The target, a SelB C-terminal domain-containing protein from Parvimonas, poses a problem of mixed chemistry. Its largely helical site places acidic and basic side chains beside amides and hydrophobic groups, and an antibody Fv must accommodate them together.

Target: MIQILKIFNTFNSNKFLIINFEDFNLDMNIEHFKELILYLISNKEVIKLDSGYMLRENYDLAVNIIKDFIIKNGSISVSDARDLLNSNRKSTMELLEFLDKEKITLRKDNERILVK

Starting Fv: VH: QVQLTESGPGLVAPSQSLSITCTVSGFSLSDVEVHWVRQPPGKGLEWLVVILVNDKKYYNSALKSRLSISKDNSKSQVFLKMNSLQTDDTAMYYCARDNPKSYWGQGTTLTVSS VL: DIELTQSPATLSVTPGDSVSLSCRASQSVGNRLHWYQQKSHESPRLLIKYAFILESGIPSRFSGSGSGTDFTLSINSVETEDFGMYFCQQRYSNVYTFGGGTKLEIK

Folding the sequences together gives this model.
Amino acid sequence: MIQILKIFNTFNSNKFLIINFEDFNLDMNIEHFKELILYLISNKEVIKLDSGYMLRENYDLAVNIIKDFIIKNGSISVSDARDLLNSNRKSTMELLEFLDKEKITLRKDNERILVK
Amino acid sequence: QVQLTESGPGLVAPSQSLSITCTVSGFSLSDVEVHWVRQPPGKGLEWLVVILVNDKKYYNSALKSRLSISKDNSKSQVFLKMNSLQTDDTAMYYCARDNPKSYWGQGTTLTVSS
Amino acid sequence: DIELTQSPATLSVTPGDSVSLSCRASQSVGNRLHWYQQKSHESPRLLIKYAFILESGIPSRFSGSGSGTDFTLSINSVETEDFGMYFCQQRYSNVYTFGGGTKLEIK
Repeated sequence: MIQILKIFNTFNSNKFLIINFEDFNLDMNIEHFKELILYLISNKEVIKLDSGYMLRENYDLAVNIIKDFIIKNGSISVSDARDLLNSNRKSTMELLEFLDKEKITLRKDNERILVK
Repeated sequence: QVQLTESGPGLVAPSQSLSITCTVSGFSLSDVEVHWVRQPPGKGLEWLVVILVNDKKYYNSALKSRLSISKDNSKSQVFLKMNSLQTDDTAMYYCARDNPKSYWGQGTTLTVSS
Repeated sequence: DIELTQSPATLSVTPGDSVSLSCRASQSVGNRLHWYQQKSHESPRLLIKYAFILESGIPSRFSGSGSGTDFTLSINSVETEDFGMYFCQQRYSNVYTFGGGTKLEIK
């Protein structure tokens, strides 16, 4: 479907950003978008976060970048993660909070460590 | 355009206090960390202090007892204070932001002299 | 505090030469090591972050390598605008520190 290709292209242009319906500029209403995005989530192509979505492949890559950094440096800050992912503060904080909820990371002062 | 501009007194007598203001534009102080760095004439860079987004502060360990930093997000200003000035505090004082992209002010000169 | 030792203190080269600048930390800083350039009468400019990531707008002749305690900034084919001071900075601890600098000058 041409609309599915546009969705993936928009995700790849915003790789580590958390984006929503408005960012895709699709020729469809929000109810049709919700059906399509639920289909992509059920197929494990997209992951839902609190304020929007990421491509599953890009989320997995971001998680590996964060884990590798923590292994090398002991911990990661929001500023570290934003620089590593070339992202913005809002998307980076939301991603890190999601990793906390998923028991991948744990807050320690202003930084995160890996849950072992 | 992202810009940082330092302003300070220029000349102060020993034992007095320094107050320098960093005025920023093109970004919100609620989104970034701001650093102060100084450079004595003909010498290297000395990091002084950082103020984080959440107002947590880290200080140069040798200067911690004499330094304070604060910010006013509504005025887009960061304030550096240093007490008990001595002649070896003579330097160029910079404010800087390093994230998401690095920007430095052009600096302001402080001379501590009788 | 984590001490950073830069060597050499001065490096005299001809434009077109390739050079390497060393920064050694008194303890491991992981890869939280950054490189700055400062030209005469200018503010410092960030070149390399996290030991090897090039800052946006910095020429690709600059590169960084190393981790832990030993770090290198490399300049492939030095250009006339590259002469000046180079500083490393660690941000591993809560007390950030700069190295003493390396002066890159024309031979």

All structures and binding outcomes here are computed, not measured. Numbering is sequential along each chain, and residues without a heavy-chain or light-chain label belong to the target. Each mutant is compared with the parent, the best design so far.

## Mutant 1

Problem: Judge heavy-chain N99G + light-chain N31R: does binding drop?

Solution: Yes, predicted binding drops. In CDR-H3, glycine gives up asparagine's hydrogen bonds to S79, R82 and D83. In CDR-L1, arginine keeps only the backbone hydrogen bond to N73 and brings positive charge near K72. Either swap could be responsible.

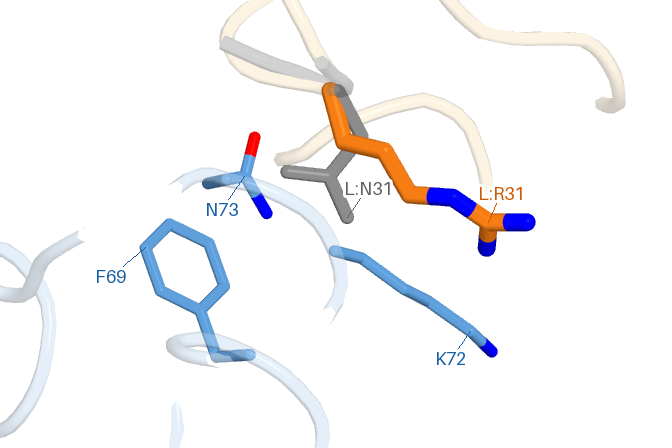
Light-chain N31R near target F69, K72 and N73, with the old side chain gray, the new one orange and target residues blue. Dashes in these pictures mark polar contacts in a single prediction; some don't hold up in repeat predictions, and the text doesn't count them.

## Mutant 2

Problem: We need a binder at least as good as the parent. Does light-chain Y92L clear that bar?

Solution: No, it is predicted to fall short. The CDR-L3 tyrosine grazes N73, while leucine makes no lasting contact. Heavy-chain hydrogen bonds to N110 and D83 disappear, though a salt bridge to R82 forms, so the cost may be indirect.

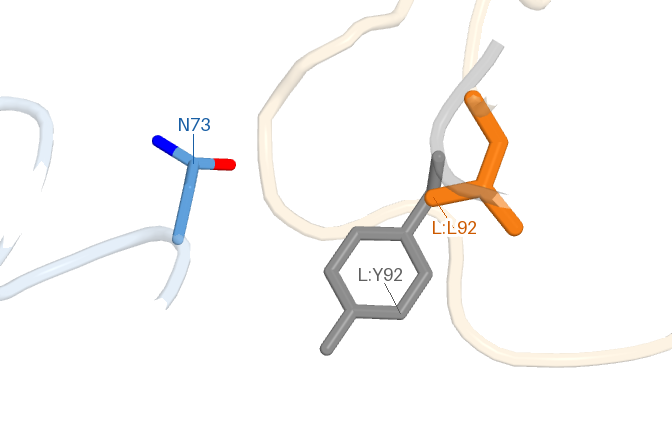
Light-chain Y92L near target N73.

## Mutant 3

Problem: How does binding shift, if at all, with heavy-chain N99G + light-chain Y92F?

Solution: Predicted binding shifts upward, and this mutant becomes the parent. Glycine trades asparagine's hydrogen bonds for one from its backbone to R82, while phenylalanine loses tyrosine's faint touch on N73. Heavy-chain E33 gains a salt bridge to R82 and heavy-chain P100 meets N86, although light-chain contacts with D83 dwindle. Glycine may let the loop settle around R82, but neither swap is tested alone.

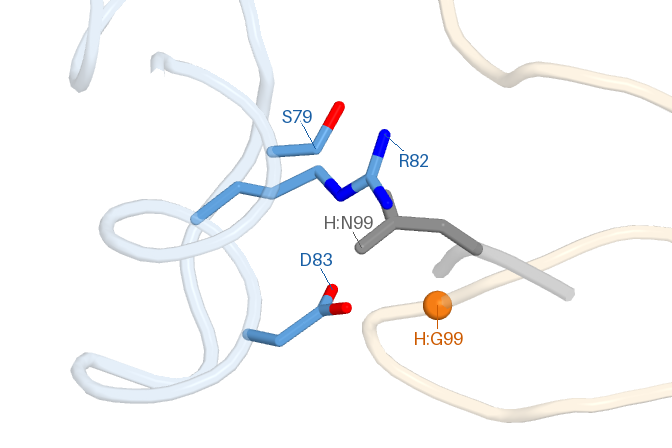
Heavy-chain N99G near target S79, R82 and D83.

## Mutant 4

Problem: Would light-chain Y50T disrupt binding?

Solution: Yes, modelled binding is severely disrupted. The CDR-L2 tyrosine lies against F69, D80 and L84 and hydrogen-bonds to D80. Threonine only brushes F69. It also carries a hydroxyl, but probably lacks the ring's reach and hydrophobic surface.

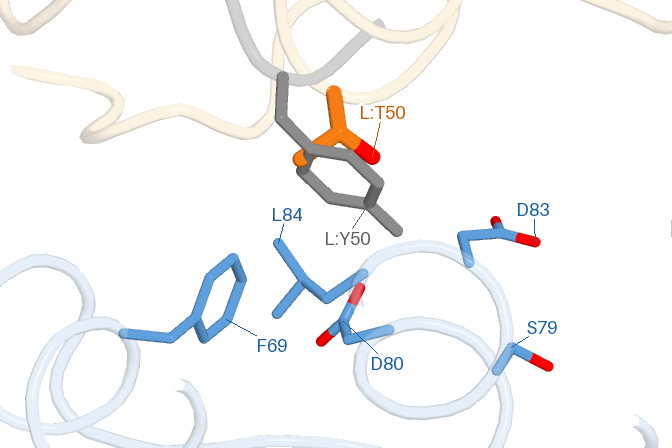
Light-chain Y50T near target F69, D80 and L84.

## Mutant 5

Problem: Should heavy-chain G99R + light-chain K49H be avoided?

Solution: Yes, predicted binding drops sharply. In the parent, the glycine backbone bonds to R82 and the framework lysine skims D83. The mutant cannot be placed reliably, so its contacts are unknown. A bulky cation beside R82 is one plausible difficulty.

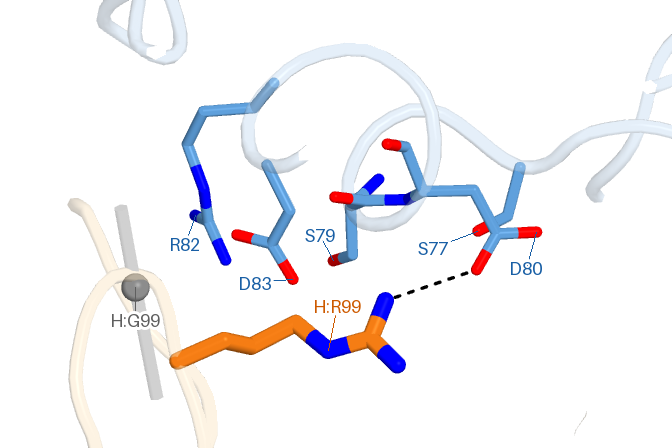
Heavy-chain G99R near target S79, D80, R82 and D83.

## Mutant 6

Problem: Judge light-chain G30M: does binding drop?

Solution: Yes, computed binding drops steeply. Methionine rests against N73, which the CDR-L1 glycine hardly reaches, while light-chain R32 loses its salt bridge to E111. These small changes do not readily explain so large a loss.

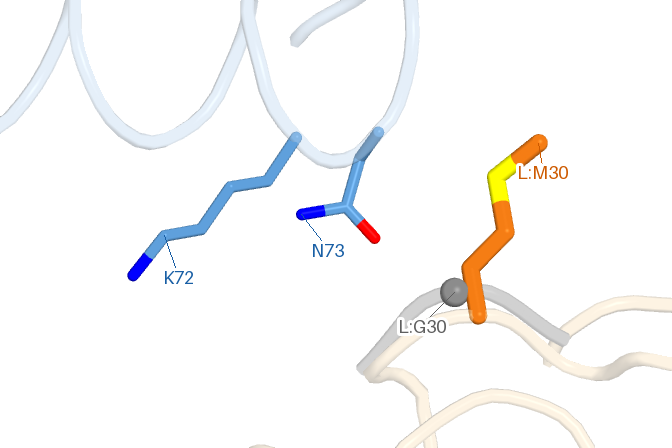
Light-chain G30M near target K72 and N73.

## Mutant 7

Problem: Is heavy-chain L52M + light-chain I53V at least as good as the parent?

Solution: No, it falls short in the prediction. In CDR-H2, methionine loses leucine's marginal contact with N110. In CDR-L2, valine grazes L84 just as isoleucine does. The contacts leave the decline unexplained.

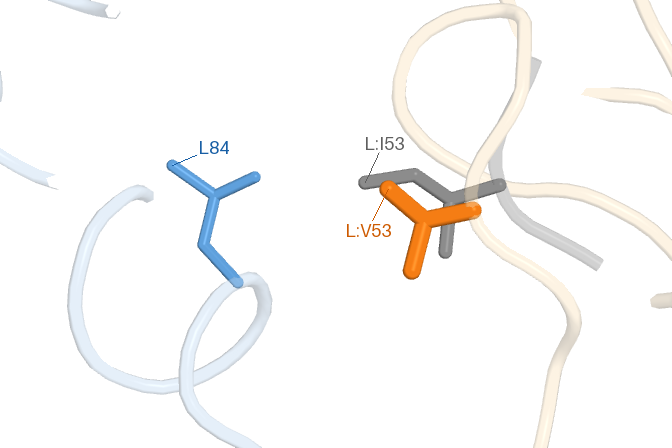
Light-chain I53V near target L84.

## Mutant 8

Problem: Can you tell how binding shifts, if at all, with heavy-chain S30Q?

Solution: Predicted binding stays about level, and the parent is kept. Serine and glutamine both scarcely reach R89, suggesting that this CDR-H1 position is peripheral.

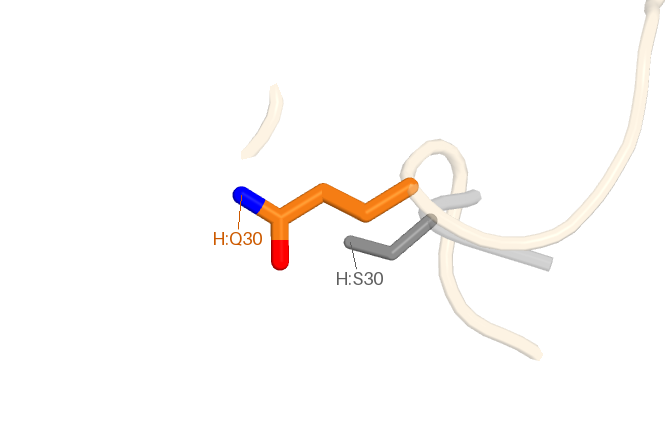
Heavy-chain S30Q, with no target residue close enough to draw.

## Mutant 9

Problem: Would light-chain N31T disrupt binding?

Solution: No, it enhances predicted binding and is carried forward. Like asparagine, threonine hydrogen-bonds to N73 through both backbone and side chain, so the contacts do not explain the gain. Its branched side chain might steady CDR-L1.

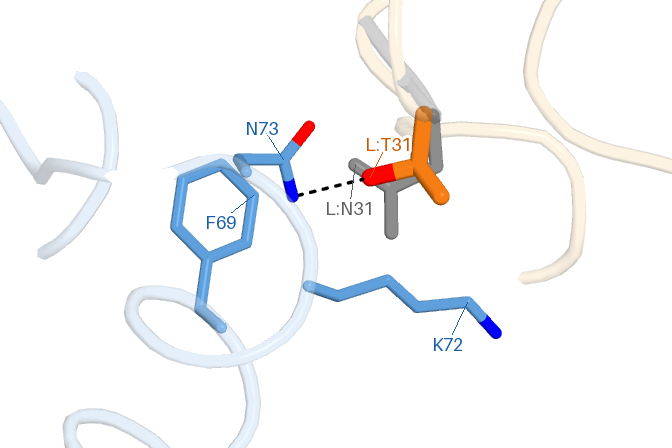
Light-chain N31T near target F69, K72 and N73.

## Mutant 10

Problem: Should heavy-chain D98W + light-chain T31P be avoided?

Solution: Yes, binding is expected to drop. Proline, lacking both a backbone NH and a hydroxyl, replaces threonine's hydrogen bonds with packing against F69 and N73. In CDR-H3, aspartate's glancing contact with R82 becomes tryptophan's with D83, and heavy-chain hydrogen bonds to S79 and R82 vanish. Both swaps may contribute.

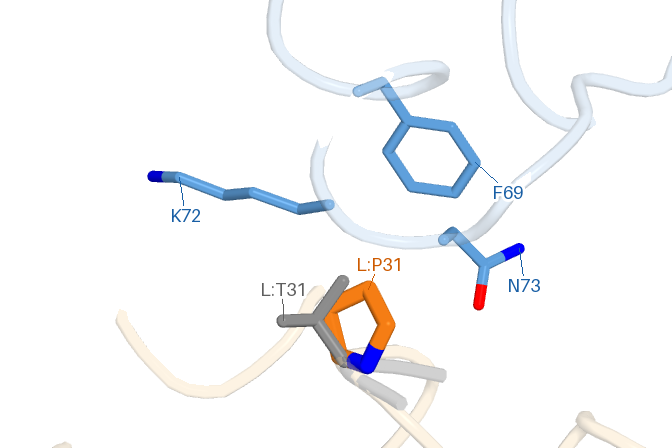
Light-chain T31P near target F69, K72 and N73.

## Mutant 11

Problem: Judge heavy-chain E33D + heavy-chain G99N: does binding drop?

Solution: Yes, modelled binding drops a long way. In CDR-H1, aspartate keeps glutamate's hydrogen bond to S79 but loses the R82 salt bridge, plausibly because it is shorter. The restored asparagine forfeits glycine's backbone bond to R82 without recovering its original hydrogen bonds.

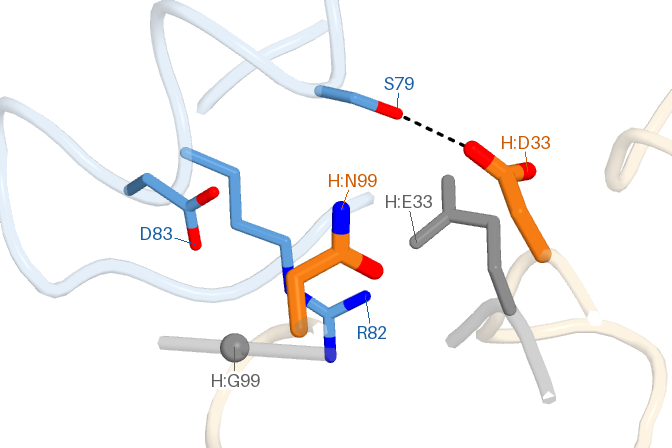
Heavy-chain E33D + heavy-chain G99N near target S79, R82 and D83.

## Mutant 12

Problem: The parent sets the bar. Does heavy-chain E33Y clear it?

Solution: No, it is predicted to fall far short. Tyrosine leans on S79 but makes neither glutamate's hydrogen bond there nor its salt bridge to R82. Heavy-chain G99 also lets go of R82. Together with the aspartate mutant, this suggests that both charge and reach matter.

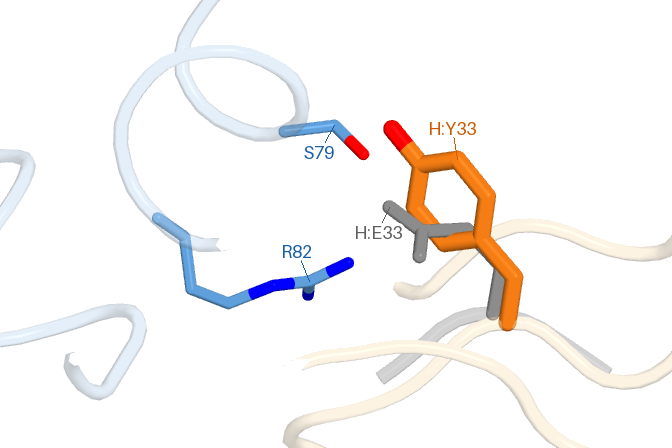
Heavy-chain E33Y near target S79 and R82.

## Mutant 13

Problem: Would light-chain R32G + light-chain Y50D disrupt binding?

Solution: Yes, predicted binding is badly disrupted, and no dependable structure of the complex emerges. The parent's CDR-L1 arginine contacts F69, bonds to the S75 backbone and pairs with D80 and E111. Glycine removes that side chain, while aspartate replaces the ring covering F69 and L84 with a charge that could repel D80.

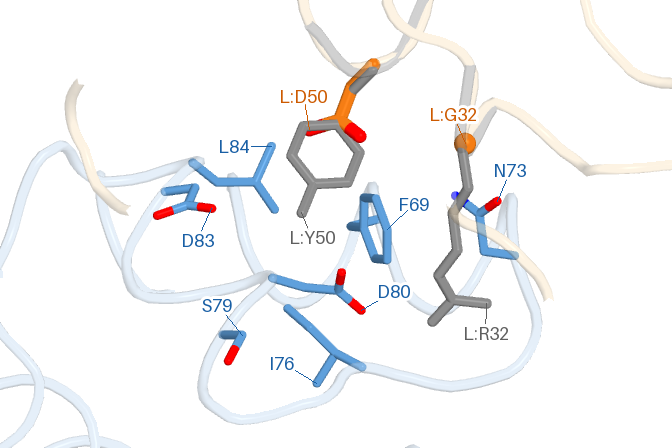
Light-chain R32G + light-chain Y50D, laid onto the parent's pose, near target F69, D80, D83 and L84.

## Mutant 14

Problem: Should light-chain G30L + light-chain F52N be avoided?

Solution: No, the pair boosts predicted binding and gives a new parent. Leucine nestles against N73, which glycine only skims. In CDR-L2, neither phenylalanine nor asparagine holds a target contact. Methionine also reaches N73 in mutant 6 yet fares poorly, so packing alone is no explanation. Leucine's shape or the second swap may matter.

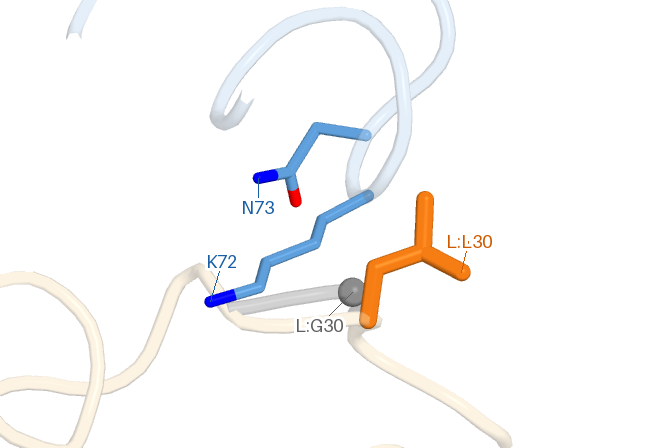
Light-chain G30L near target K72 and N73.

## Mutant 15

Problem: Judge heavy-chain E33Y + light-chain L30G: does binding drop?

Solution: Yes, computed binding drops greatly. Tyrosine hydrogen-bonds to S79 this time, but the R82 salt bridge is again missing, and glycine surrenders leucine's packing against N73. Light-chain R32 regains its bridge to E111, apparently too little to compensate.

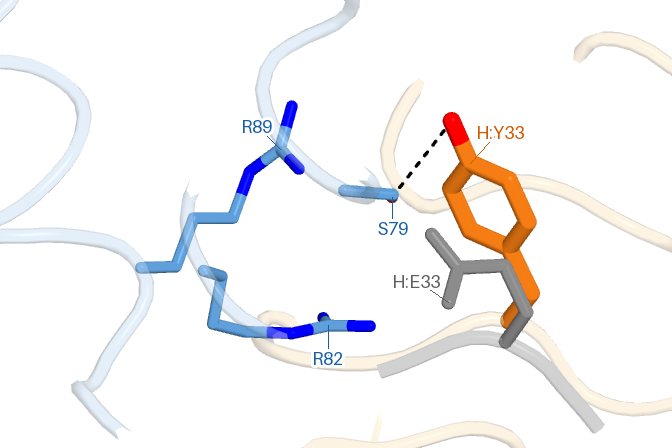
Heavy-chain E33Y near target S79, R82 and R89.

## What the target wants

The best design overall is mutant 14, predicted to bind far better than the start, with a confidently modelled interface. It carries heavy-chain N99G and the light-chain swaps G30L + N31T + F52N + Y92F.

Final Fv: VH: QVQLTESGPGLVAPSQSLSITCTVSGFSLSDVEVHWVRQPPGKGLEWLVVILVNDKKYYNSALKSRLSISKDNSKSQVFLKMNSLQTDDTAMYYCARDGPKSYWGQGTTLTVSS VL: DIELTQSPATLSVTPGDSVSLSCRASQSVLTRLHWYQQKSHESPRLLIKYANILESGIPSRFSGSGSGTDFTLSINSVETEDFGMYFCQQRFSNVYTFGGGTKLEIK

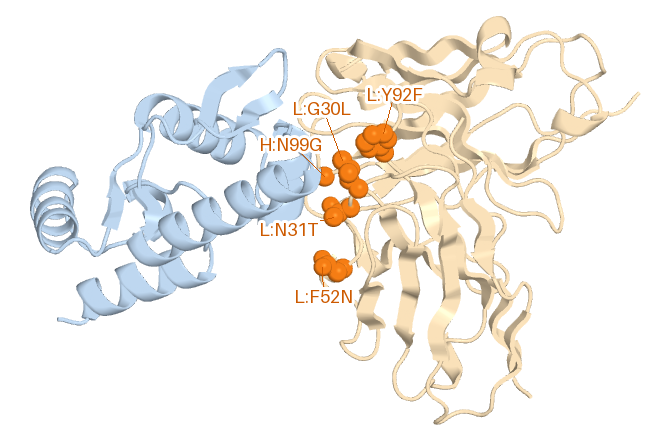
The final complex, with the target pale blue, the binder pale orange and side chains that differ from the start as orange spheres.

The predictions favor a long acidic side chain, heavy-chain E33, to engage S79 and R82. Heavy-chain D31 and heavy-chain P100 also contact R82, while heavy-chain V53 meets R89. Around F69, D80 and L84, they favor the ring and hydroxyl of light-chain Y50. The positive charge of light-chain R32 probably helps at D80, though it is never changed alone. Beside N73, they favor the small hydrogen-bonding side chain of light-chain T31.

Glycine at heavy-chain 99 and leucine at light-chain 30 are favored too, but each shares its gain with a companion swap. The predictions argue against shortening or neutralizing heavy-chain E33, removing the ring of light-chain Y50, and placing methionine at light-chain 30 or leucine at light-chain 92. On the weaker evidence of paired swaps, they also discourage arginine at heavy-chain 99 and arginine or proline at light-chain 31.